Target, ribosome-binding factor A from Cytophagales: MESKRQQKFSRLIQKELAEIFQREVPHLFGGAYISVSVVRVSPDLGLARVYLSVMMAKSNEGLLLEIRANTKTIRHLLAQRIKKQVRVIPELVFYLDDSAEYAAHIDKLFSNIEIPPADENEESSEEDEDDADSQ

Starting binder, a nanobody: QVQLVESGGGMVQPGGSLRLSCAASGFTFSAYWMSWVRRAPGKGPEWVSVINPDGGSTSYADSVEGRFTISRDNAKNTLYLQMNSLKPEDTALYYCARLQPGVGRPPLAYWGQGTQVTVSS

Predicted complex (target, then binder):
Amino acid sequence: MESKRQQKFSRLIQKELAEIFQREVPHLFGGAYISVSVVRVSPDLGLARVYLSVMMAKSNEGLLLEIRANTKTIRHLLAQRIKKQVRVIPELVFYLDDSAEYAAHIDKLFSNIEIPPADENEESSEEDEDDADSQ
Amino acid sequence: QVQLVESGGGMVQPGGSLRLSCAASGFTFSAYWMSWVRRAPGKGPEWVSVINPDGGSTSYADSVEGRFTISRDNAKNTLYLQMNSLKPEDTALYYCARLQPGVGRPPLAYWGQGTQVTVSS
């Protein structure tokens, strides 16, 4: 059970690592889209376990190994971003997020994409469904 | 209001080329990773390609690598997909998608209406 202090620190680390992966080092990792799903910190805030979701990697295992090989660089960038906010810069350990809950979320996203019928030679949708979104 | 409008689809013979465009509005286009997704008849959707905000990092599905090129023009708020050496299995409805920032599980992507690509002799 994480304390309130651990939860706040985890959210800070999660936010800052996401910025690092997306803005500072995206080309180190072959153009793959990297998301920081969950961060879990130790009670003394000295260790952060970082769970990643990836898209468009040639090999998820290969990408994880490359991220782990760059841990010192990533931690250095993290330290530069948060050094004035925290007393300790955690050690980082990276994992892939492969939970069943995550897999179900991805399946749900893909199930919402509609594909038109094979016979699409004309405007077969005659329904004028204008869902006017509220402002 | 996020809007993504795809265009450039059509019918083409195998070996041909097409260039898809996606006009974006209602958000700061240059701040987001963008993607192309396709869905073939009777099949599930497939992520085709992604590109980072400044266009310097790209990635492709194995099935299209070497044949398709994703690019963006941030001054025109437009995403592109150049498709060369087209095959019948590339026949699909192609969607432009905006990816959310990388915090948490991947957020719901915003999709356009799609543009149909049909590759047949």
């Amino acid at each position: 059970m994480e304390s309130k202090r651990q939860q706040k620190f985890s959210r800070l680390i999660q936010k800052e690592l996401a910025e690092i992966f997306q803005r500072e080092v995206p080309h180190l990792f072959g153009g793959a889209y990297i998301s920081v799903s969950v961060v879990r910190v130790s009670p003394d805030l000295g260790l952060a376990r970082v769970y990643l979701s990836v898209m468009m990697a040639k090999s998820n295992e290969g990408l994880l190994l490359e991220i782990r090989a760059n841990t010192k660089t990533i931690r250095h960038l993290l330290a530069q971003r948060i050094k004035k906010q925290v007393r300790v810069i955690p050690e980082l350990v990276f994992y892939l997020d492969d939970s069943a809950e995550y897999a179900a979320h991805i399946d749900k996203l893909f199930s919402n994409i509609e594909i038109p019928p094979a016979d699409e030679n004309e405007e077969s949708s005659e329904e004028d469904e204008d869902d006017a979104d509220s402002q | 209001q996020v809007q993504l409008v795809e265009s450039g689809g059509g019918m083409v013979q195998p070996g041909g080329s097409l260039r898809l465009s996606c006009a974006a509005s209602g958000f700061t286009f240059s701040a987001y990773w963008m993607s192309w997704v396709r869905r073939a008849p009777g099949k599930g959707p497939e992520w085709v390609s992604v590109i980072n905000p400044d266009g310097g990092s790209t990635s492709y599905a194995d099935s299209v690598e070497g044949r398709f090129t994703i690019s963006r023009d941030n001054a025109k708020n437009t995403l592109y997909l150049q498709m060369n050496s087209l095959k019948p299995e590339d026949t699909a409805l192609y969607y432009c998608a905006r990816l959310q920032p990388g915090v948490g599980r991947p957020p719901l992507a915003y999709w356009g209406q799609g543009t149909q690509v049909t590759v047949s002799s």

Residues are numbered sequentially along each chain, without an antibody numbering scheme. The site centered on the target's strand residues Y33, S35, V36 and M55. Its Q22, R23, P26 and G31 lay toward the binder's CDR1 and CDR2, while a helical stretch from target Y102 to F110 met CDR3 and the framework. All structures and outcomes here were computed, and none has been tested by experiment.

## Variant 1: L99→N/P101→S/G102→S

Introducing L99→N/P101→S/G102→S brought a decline in predicted binding. In the starting CDR3, L99 had rested against target Y33 and M55, P101 had grazed target Q22 and Y33, and the G102 backbone had hydrogen-bonded to target Q22, S35 and V36. The variant could not be placed reliably. Putting a polar asparagine against a hydrophobic patch was one plausible cost, and the starting design remained the running best.

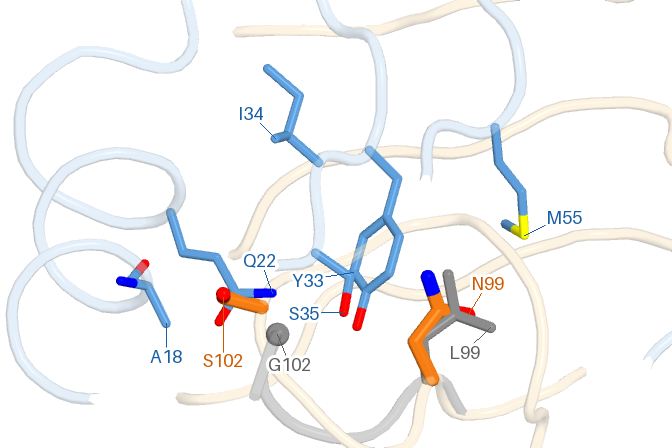
G102→S and L99→N on the earlier design's pose, with old side chains gray, new ones orange, and target residues including Q22, Y33 and M55 blue. These views use one predicted model apiece and draw its polar contacts as dashes; a bond that most other predictions lack is treated as absent in the text.

## Variant 2: A31→L/R105→Y/P106→V

The A31→L/R105→Y/P106→V variant was predicted to bind about as tightly as the running best and was not kept. Binder position 31 still only brushed target R23. In CDR3, Y105 traded arginine's salt bridge with target D97 for a hydrogen bond to target E101 and packing against it and H105, while V106 lost proline's close fit with target S53 and Y102. Gains and losses may have canceled.

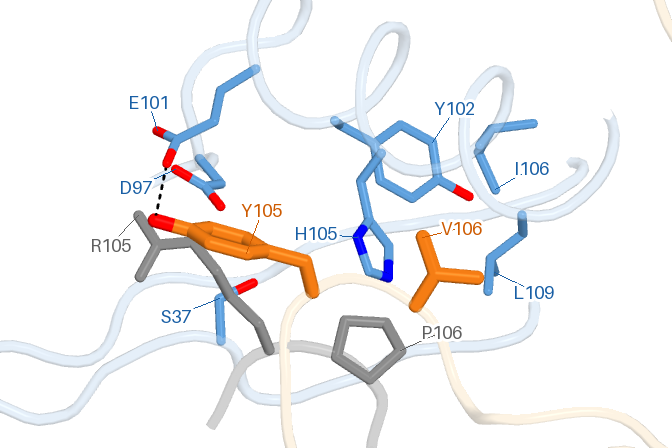
R105→Y and P106→V beside target D97, E101, Y102 and H105.

## Variant 3: W33→F/L99→D/G102→S

Modeling suggested that W33→F/L99→D/G102→S loosened binding relative to the running best. W33 in CDR1 had spread across target Q22, P26, G31, A32 and Y33. No dependable pose emerged, but phenylalanine offered less surface, and aspartate would have put a charge beside target Y33 and M55. Neither effect could be separated from the loss of glycine's flexibility at binder position 102.

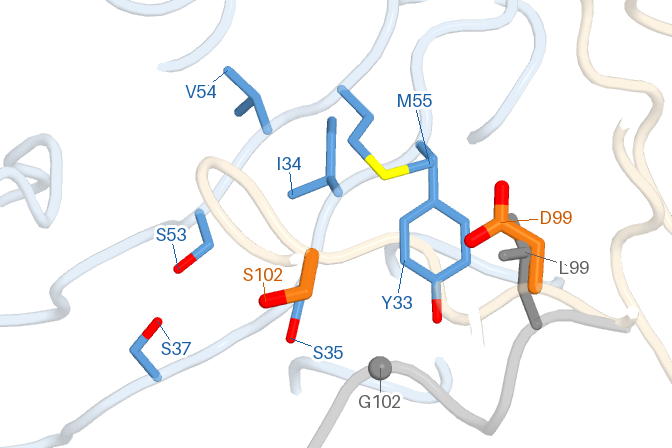
G102→S and L99→D on the earlier design's pose, near target Y33, S35 and M55.

## Variant 4: P53→Y

Introduced into this binder, P53→Y was an improvement for predicted binding. The CDR2 proline had made no consistent contact, whereas tyrosine hydrogen-bonded to target Q22 and lay against both Q22 and R23. The longer side chain apparently reached a helix that proline could not. This variant became the running best.

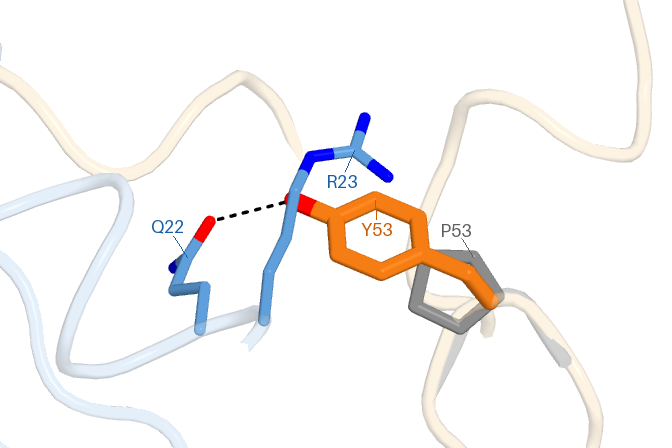
P53→Y beside target Q22 and R23, with the old binder laid onto the new pose.

## Variant 5: A31→S/S57→L/G102→T

A31→S/S57→L/G102→T strengthened predicted binding. L57 in CDR2 settled against target P26, H27 and G31, which serine had only skimmed, and the binder's S31 backbone hydrogen-bonded to target R23. T102 gave up glycine's backbone bonds and leaned on target Q14. As the pose shifted, the binder's P101 backbone picked up a bond to target Q22. Leucine's larger nonpolar surface plausibly helped, though its share was not isolated. All three mutations were carried forward.

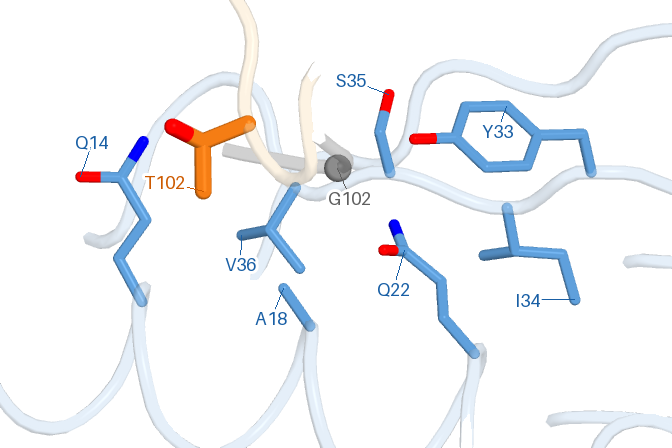
G102→T among target Q14, Q22, S35 and V36.

## Variant 6: Q100→E

Introducing Q100→E produced no clear shift in predicted binding. This CDR3 position bonded to target Y33 through its backbone both before and after, which may explain why a new side-chain charge mattered little. The pose moved and binder P106 gained contact with target I106, but the running best stayed as it was.

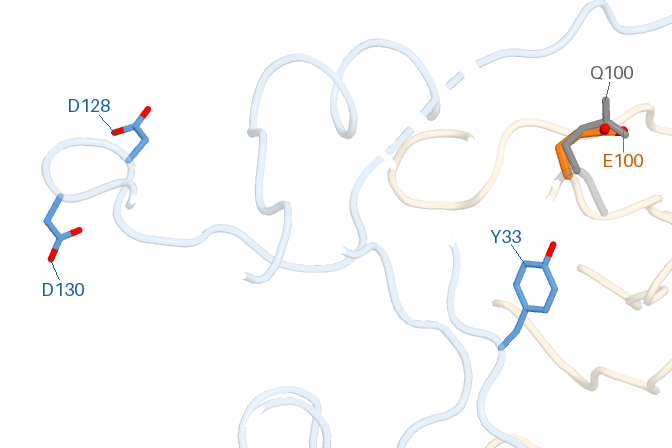
Q100→E with target Y33, D128 and D130.

## Variant 7: S31→E/Y32→K/V50→N

The S31→E/Y32→K/V50→N variant was predicted to bind less tightly than the running best. In CDR1, position 31 kept its backbone bond to target R23, and position 32 stayed off the interface. V50 in CDR2 had touched target M55 and M56, but asparagine retained only M56. A polar amide probably suited those methionines less well, although the binder also moved, losing T102's contact with target Q14 while gaining packing elsewhere.

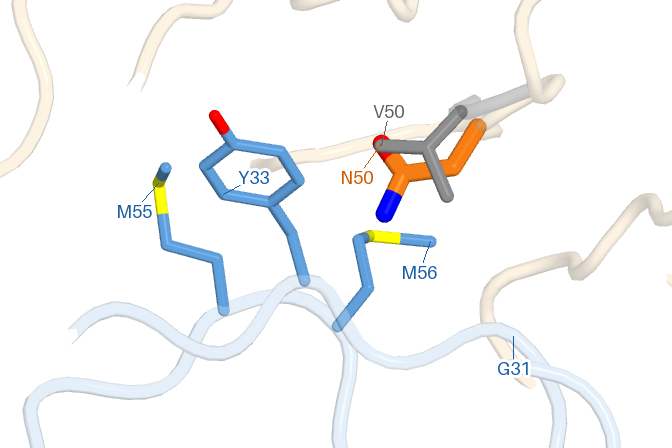
V50→N near target Y33, M55 and M56.

## Variant 8: Y32→K/L99→W/P101→M

Modeling indicated that Y32→K/L99→W/P101→M greatly loosened binding. Without a trustworthy pose, only the old contacts offered clues. Tryptophan may have been too bulky for leucine's place against target Y33 and M55. Methionine also removed a proline that may have shaped CDR3 for its backbone bond to target Q22.

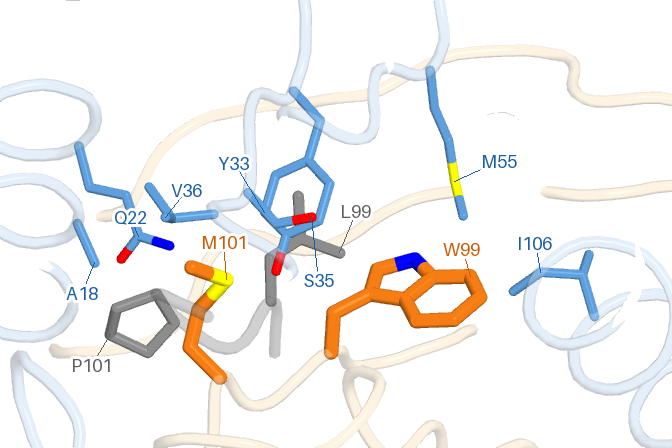
P101→M and L99→W with target Q22, Y33 and M55.

## Variant 9: S31→A/W33→F/L99→N

In this binder, S31→A/W33→F/L99→N was a large setback for predicted binding. W33 had supplied broad packing and a hydrogen bond to the target Q22 backbone, which phenylalanine's ring could not donate. Both W33 and L99 had touched target Y33, so the mutations may have undermined that contact from two directions. The new arrangement was too uncertain to confirm this.

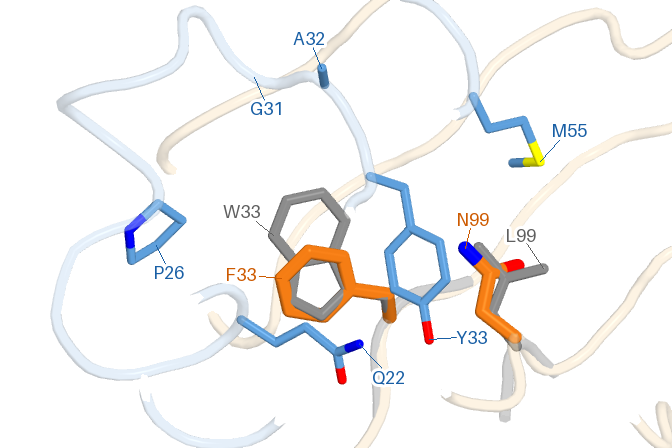
W33→F and L99→N on the earlier design's pose, near target Q22, P26, Y33 and M55.

## Variant 10: S35→R/R98→N/T102→H

S35→R/R98→N/T102→H sharply weakened predicted binding. Binder S35 had lightly touched target M55, R98 had made no lasting contact, and T102 had rested on target Q14. A long, charged arginine near the methionine could have crowded the interface, but the variant had no reliable placement and the cause remained open.

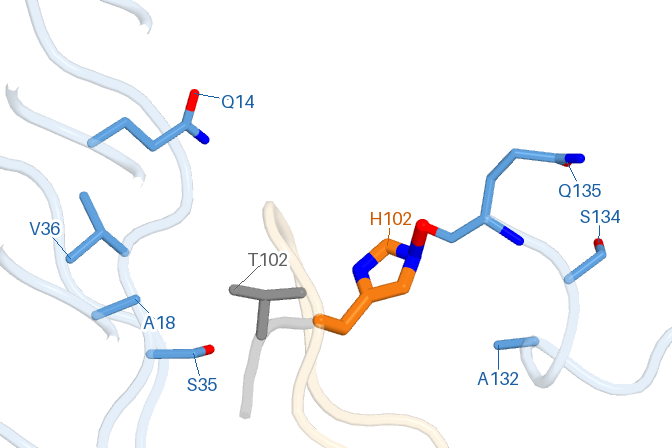
T102→H with target Q14, A18, S35 and V36.

## Variant 11: L57→R/P101→R/Y110→A

Introducing L57→R/P101→R/Y110→A brought a steep decline in predicted binding. The arginines replaced a leucine that had covered target P26, H27 and G31 and a proline whose backbone had bonded to target Q22. Binder Y110 had only grazed target E126. Lost nonpolar packing and a less constrained CDR3 were possible causes, though no credible pose was available to show either.

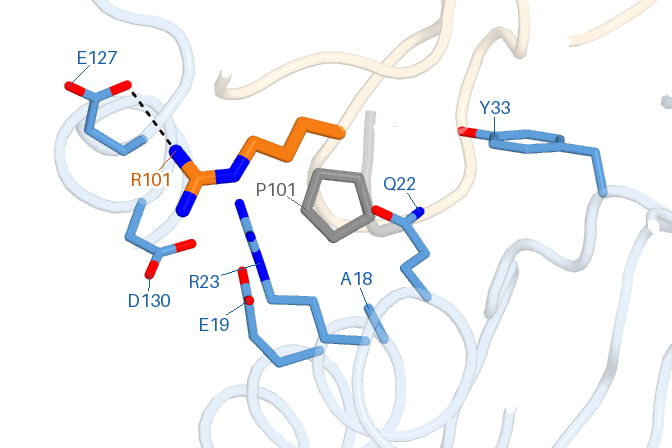
P101→R with target E19, Q22 and R23.

## Variant 12: G26→P/Y32→T/P107→L

The G26→P/Y32→T/P107→L variant was computed to bind less tightly than the running best. None of these binder positions made substantial contact before or after, so direct contacts did not explain the result. The pose shifted, separating binder W33 from target G31 and breaking binder P101's bond to target Q22. That suggested an indirect effect through loop shape.

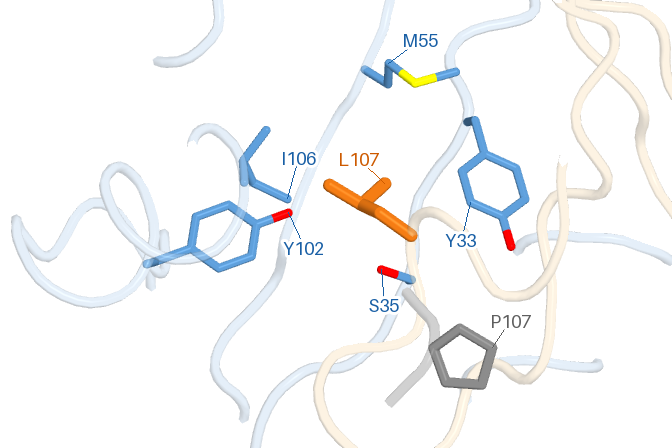
P107→L near target Y33, M55 and Y102, with the old binder laid onto the new pose.

## Variant 13: G104→F

The modeled complex suggested that G104→F left binding essentially unchanged. In the running best, this CDR3 glycine had no stable contact, and phenylalanine merely brushed target Q14 and S37. Binder T102 meanwhile slipped off target Q14. The ring seemed to find little to rest on in this loop arrangement, and the mutation was not kept.

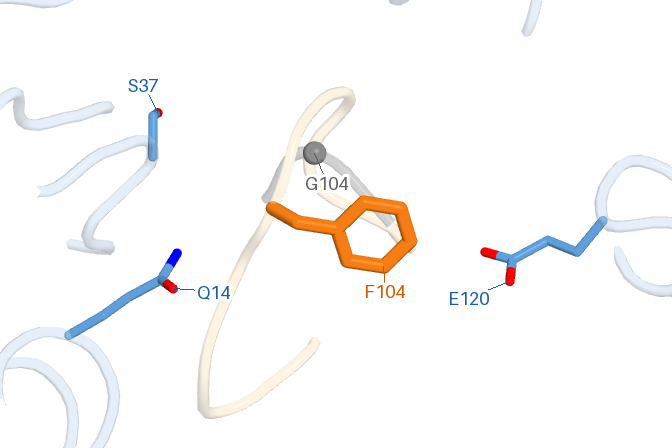
G104→F beside target Q14 and S37.

## Variant 14: Y32→G/L57→P/V103→D

Introduced together, Y32→G/L57→P/V103→D were a major setback for predicted binding. P57 kept only target H27 among leucine's partners. D103 exchanged valine's packing against target S37 and Y102 for a backbone bond to target Q14, and binder position 32 remained out of contact. The shifted pose added hydrogen bonds from CDR2 but cost binder P101 and T102 their contacts. The new bonds apparently did not make up for the lost packing.

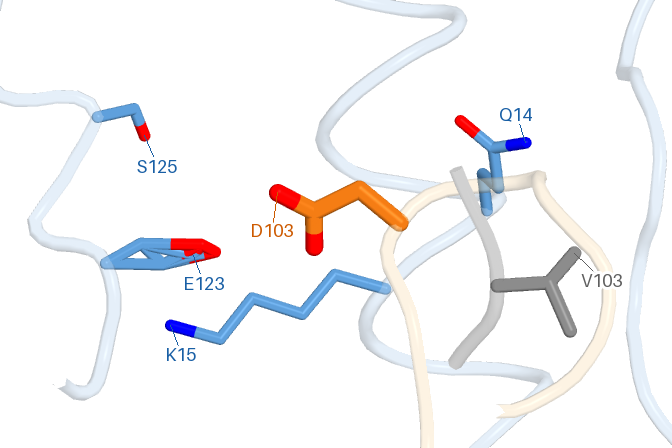
V103→D near target Q14 and K15, with the old binder laid onto the new pose.

## Variant 15: V103→G/G104→F/L108→P

V103→G/G104→F/L108→P strengthened predicted binding. The G103 backbone hydrogen-bonded to target S35 and V36, recovering the kind of strand pairing seen in the starting design. F104 now lay against target Y102 and bonded to it through the binder backbone, while position 108 moved from target I106 to L109. Since G104→F alone had been neutral, the gain seemed to need one or both accompanying mutations, perhaps because glycine let the loop turn differently. This became the running best.

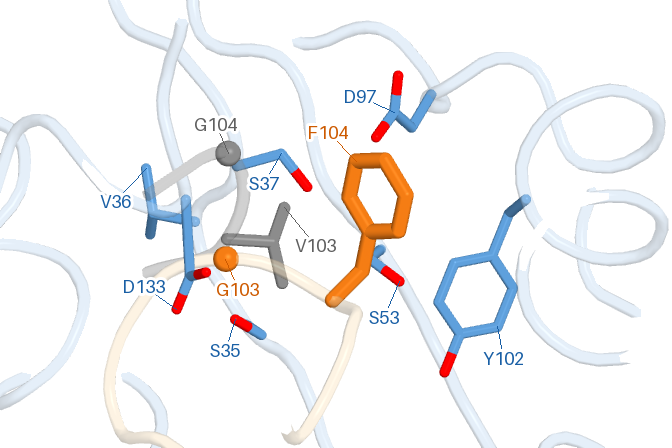
V103→G and G104→F with target S35, V36, D97 and Y102.

## Variant 16: Y53→L/Q100→E/R105→S

Introducing Y53→L/Q100→E/R105→S gave an improvement in predicted binding. L53 preserved the packing against target R23, and E100 kept the backbone bond to target Y33. S105 surrendered arginine's contacts with target Y102 and H105 and only grazed target Y33. In the shifted pose, binder P101 left target Q22 and paired with the V36 backbone. That extra strand pairing may have outweighed the losses, though no single mutation could be credited. All three were carried forward.

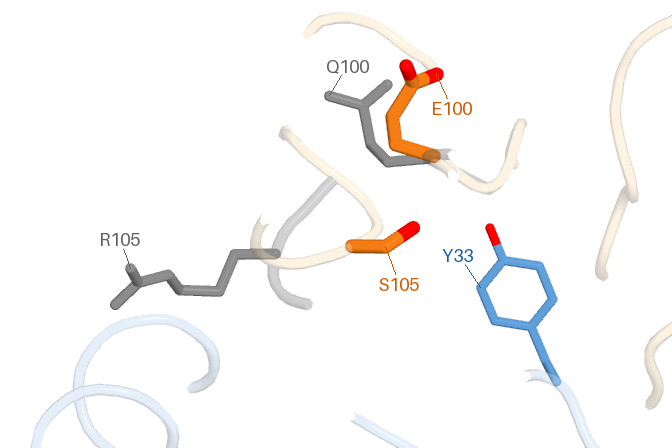
R105→S and Q100→E near target Y33, with the old binder laid onto the new pose.

## Variant 17: L99→Y

Taken alone, L99→Y was predicted to leave binding far weaker than in the running best. Tyrosine still met target Y33 but lost M55, and binder W33 came away from target A32. New contacts from binder L57 and P101 did not compensate. Leucine's compact, nonpolar shape probably fitted here better than a rigid ring with a hydroxyl, a reading consistent with the earlier asparagine, aspartate and tryptophan variants.

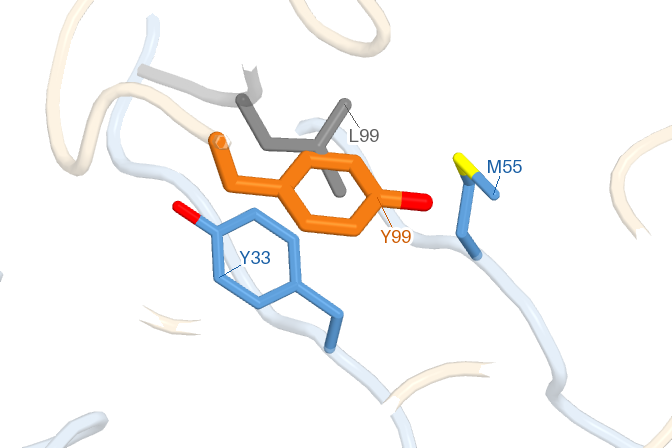
L99→Y beside target Y33 and M55.

## The best design and what the target favored

Variant 16 was the best overall, with far better predicted binding than the start and a confidently modeled interface. It carried A31→S/P53→L/S57→L/Q100→E/G102→T/V103→G/G104→F/R105→S/L108→P.

Its sequence: QVQLVESGGGMVQPGGSLRLSCAASGFTFSSYWMSWVRRAPGKGPEWVSVINLDGGLTSYADSVEGRFTISRDNAKNTLYLQMNSLKPEDTALYYCARLEPTGFSPPPAYWGQGTQVTVSS

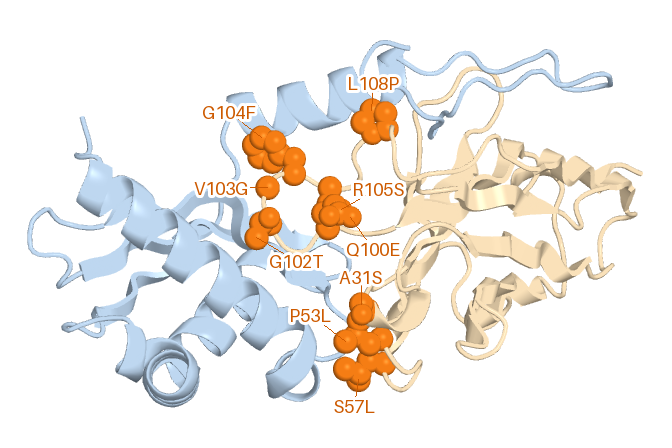
The whole final complex, with the target pale blue, the binder pale orange, and side chains that differ from the start as orange spheres.

The predictions favored a hydrophobic center, with binder L99 against target Y33 and M55, and the broad ring of W33 reaching from target Q22 to Y33. Binder W47 and V50 covered target M55 and M56, and framework residues V37, R39, P45 and W111 held target F110. In CDR2, the models favored a side chain at 53 long enough to reach target R23, either tyrosine or leucine, and a leucine at 57 against target P26 and H27.

In CDR3, backbone geometry appeared to matter more than charge. Binder E100, P101 and G103 bonded through their backbones along the target strand from Y33 to V36, T102 met target Q14, and aromatic F104 lay against target D97, Y102 and H105. The starting salt bridge from binder R105 was dispensable.

The clearest change to avoid was replacing binder L99, where every polar, charged or aromatic substitute appeared in a weaker prediction, although only tyrosine was tested alone. On the less direct evidence of combined mutations, the predictions also favored keeping binder Y32, W33 and P101, keeping position 50 nonpolar, and avoiding arginine or proline at 57.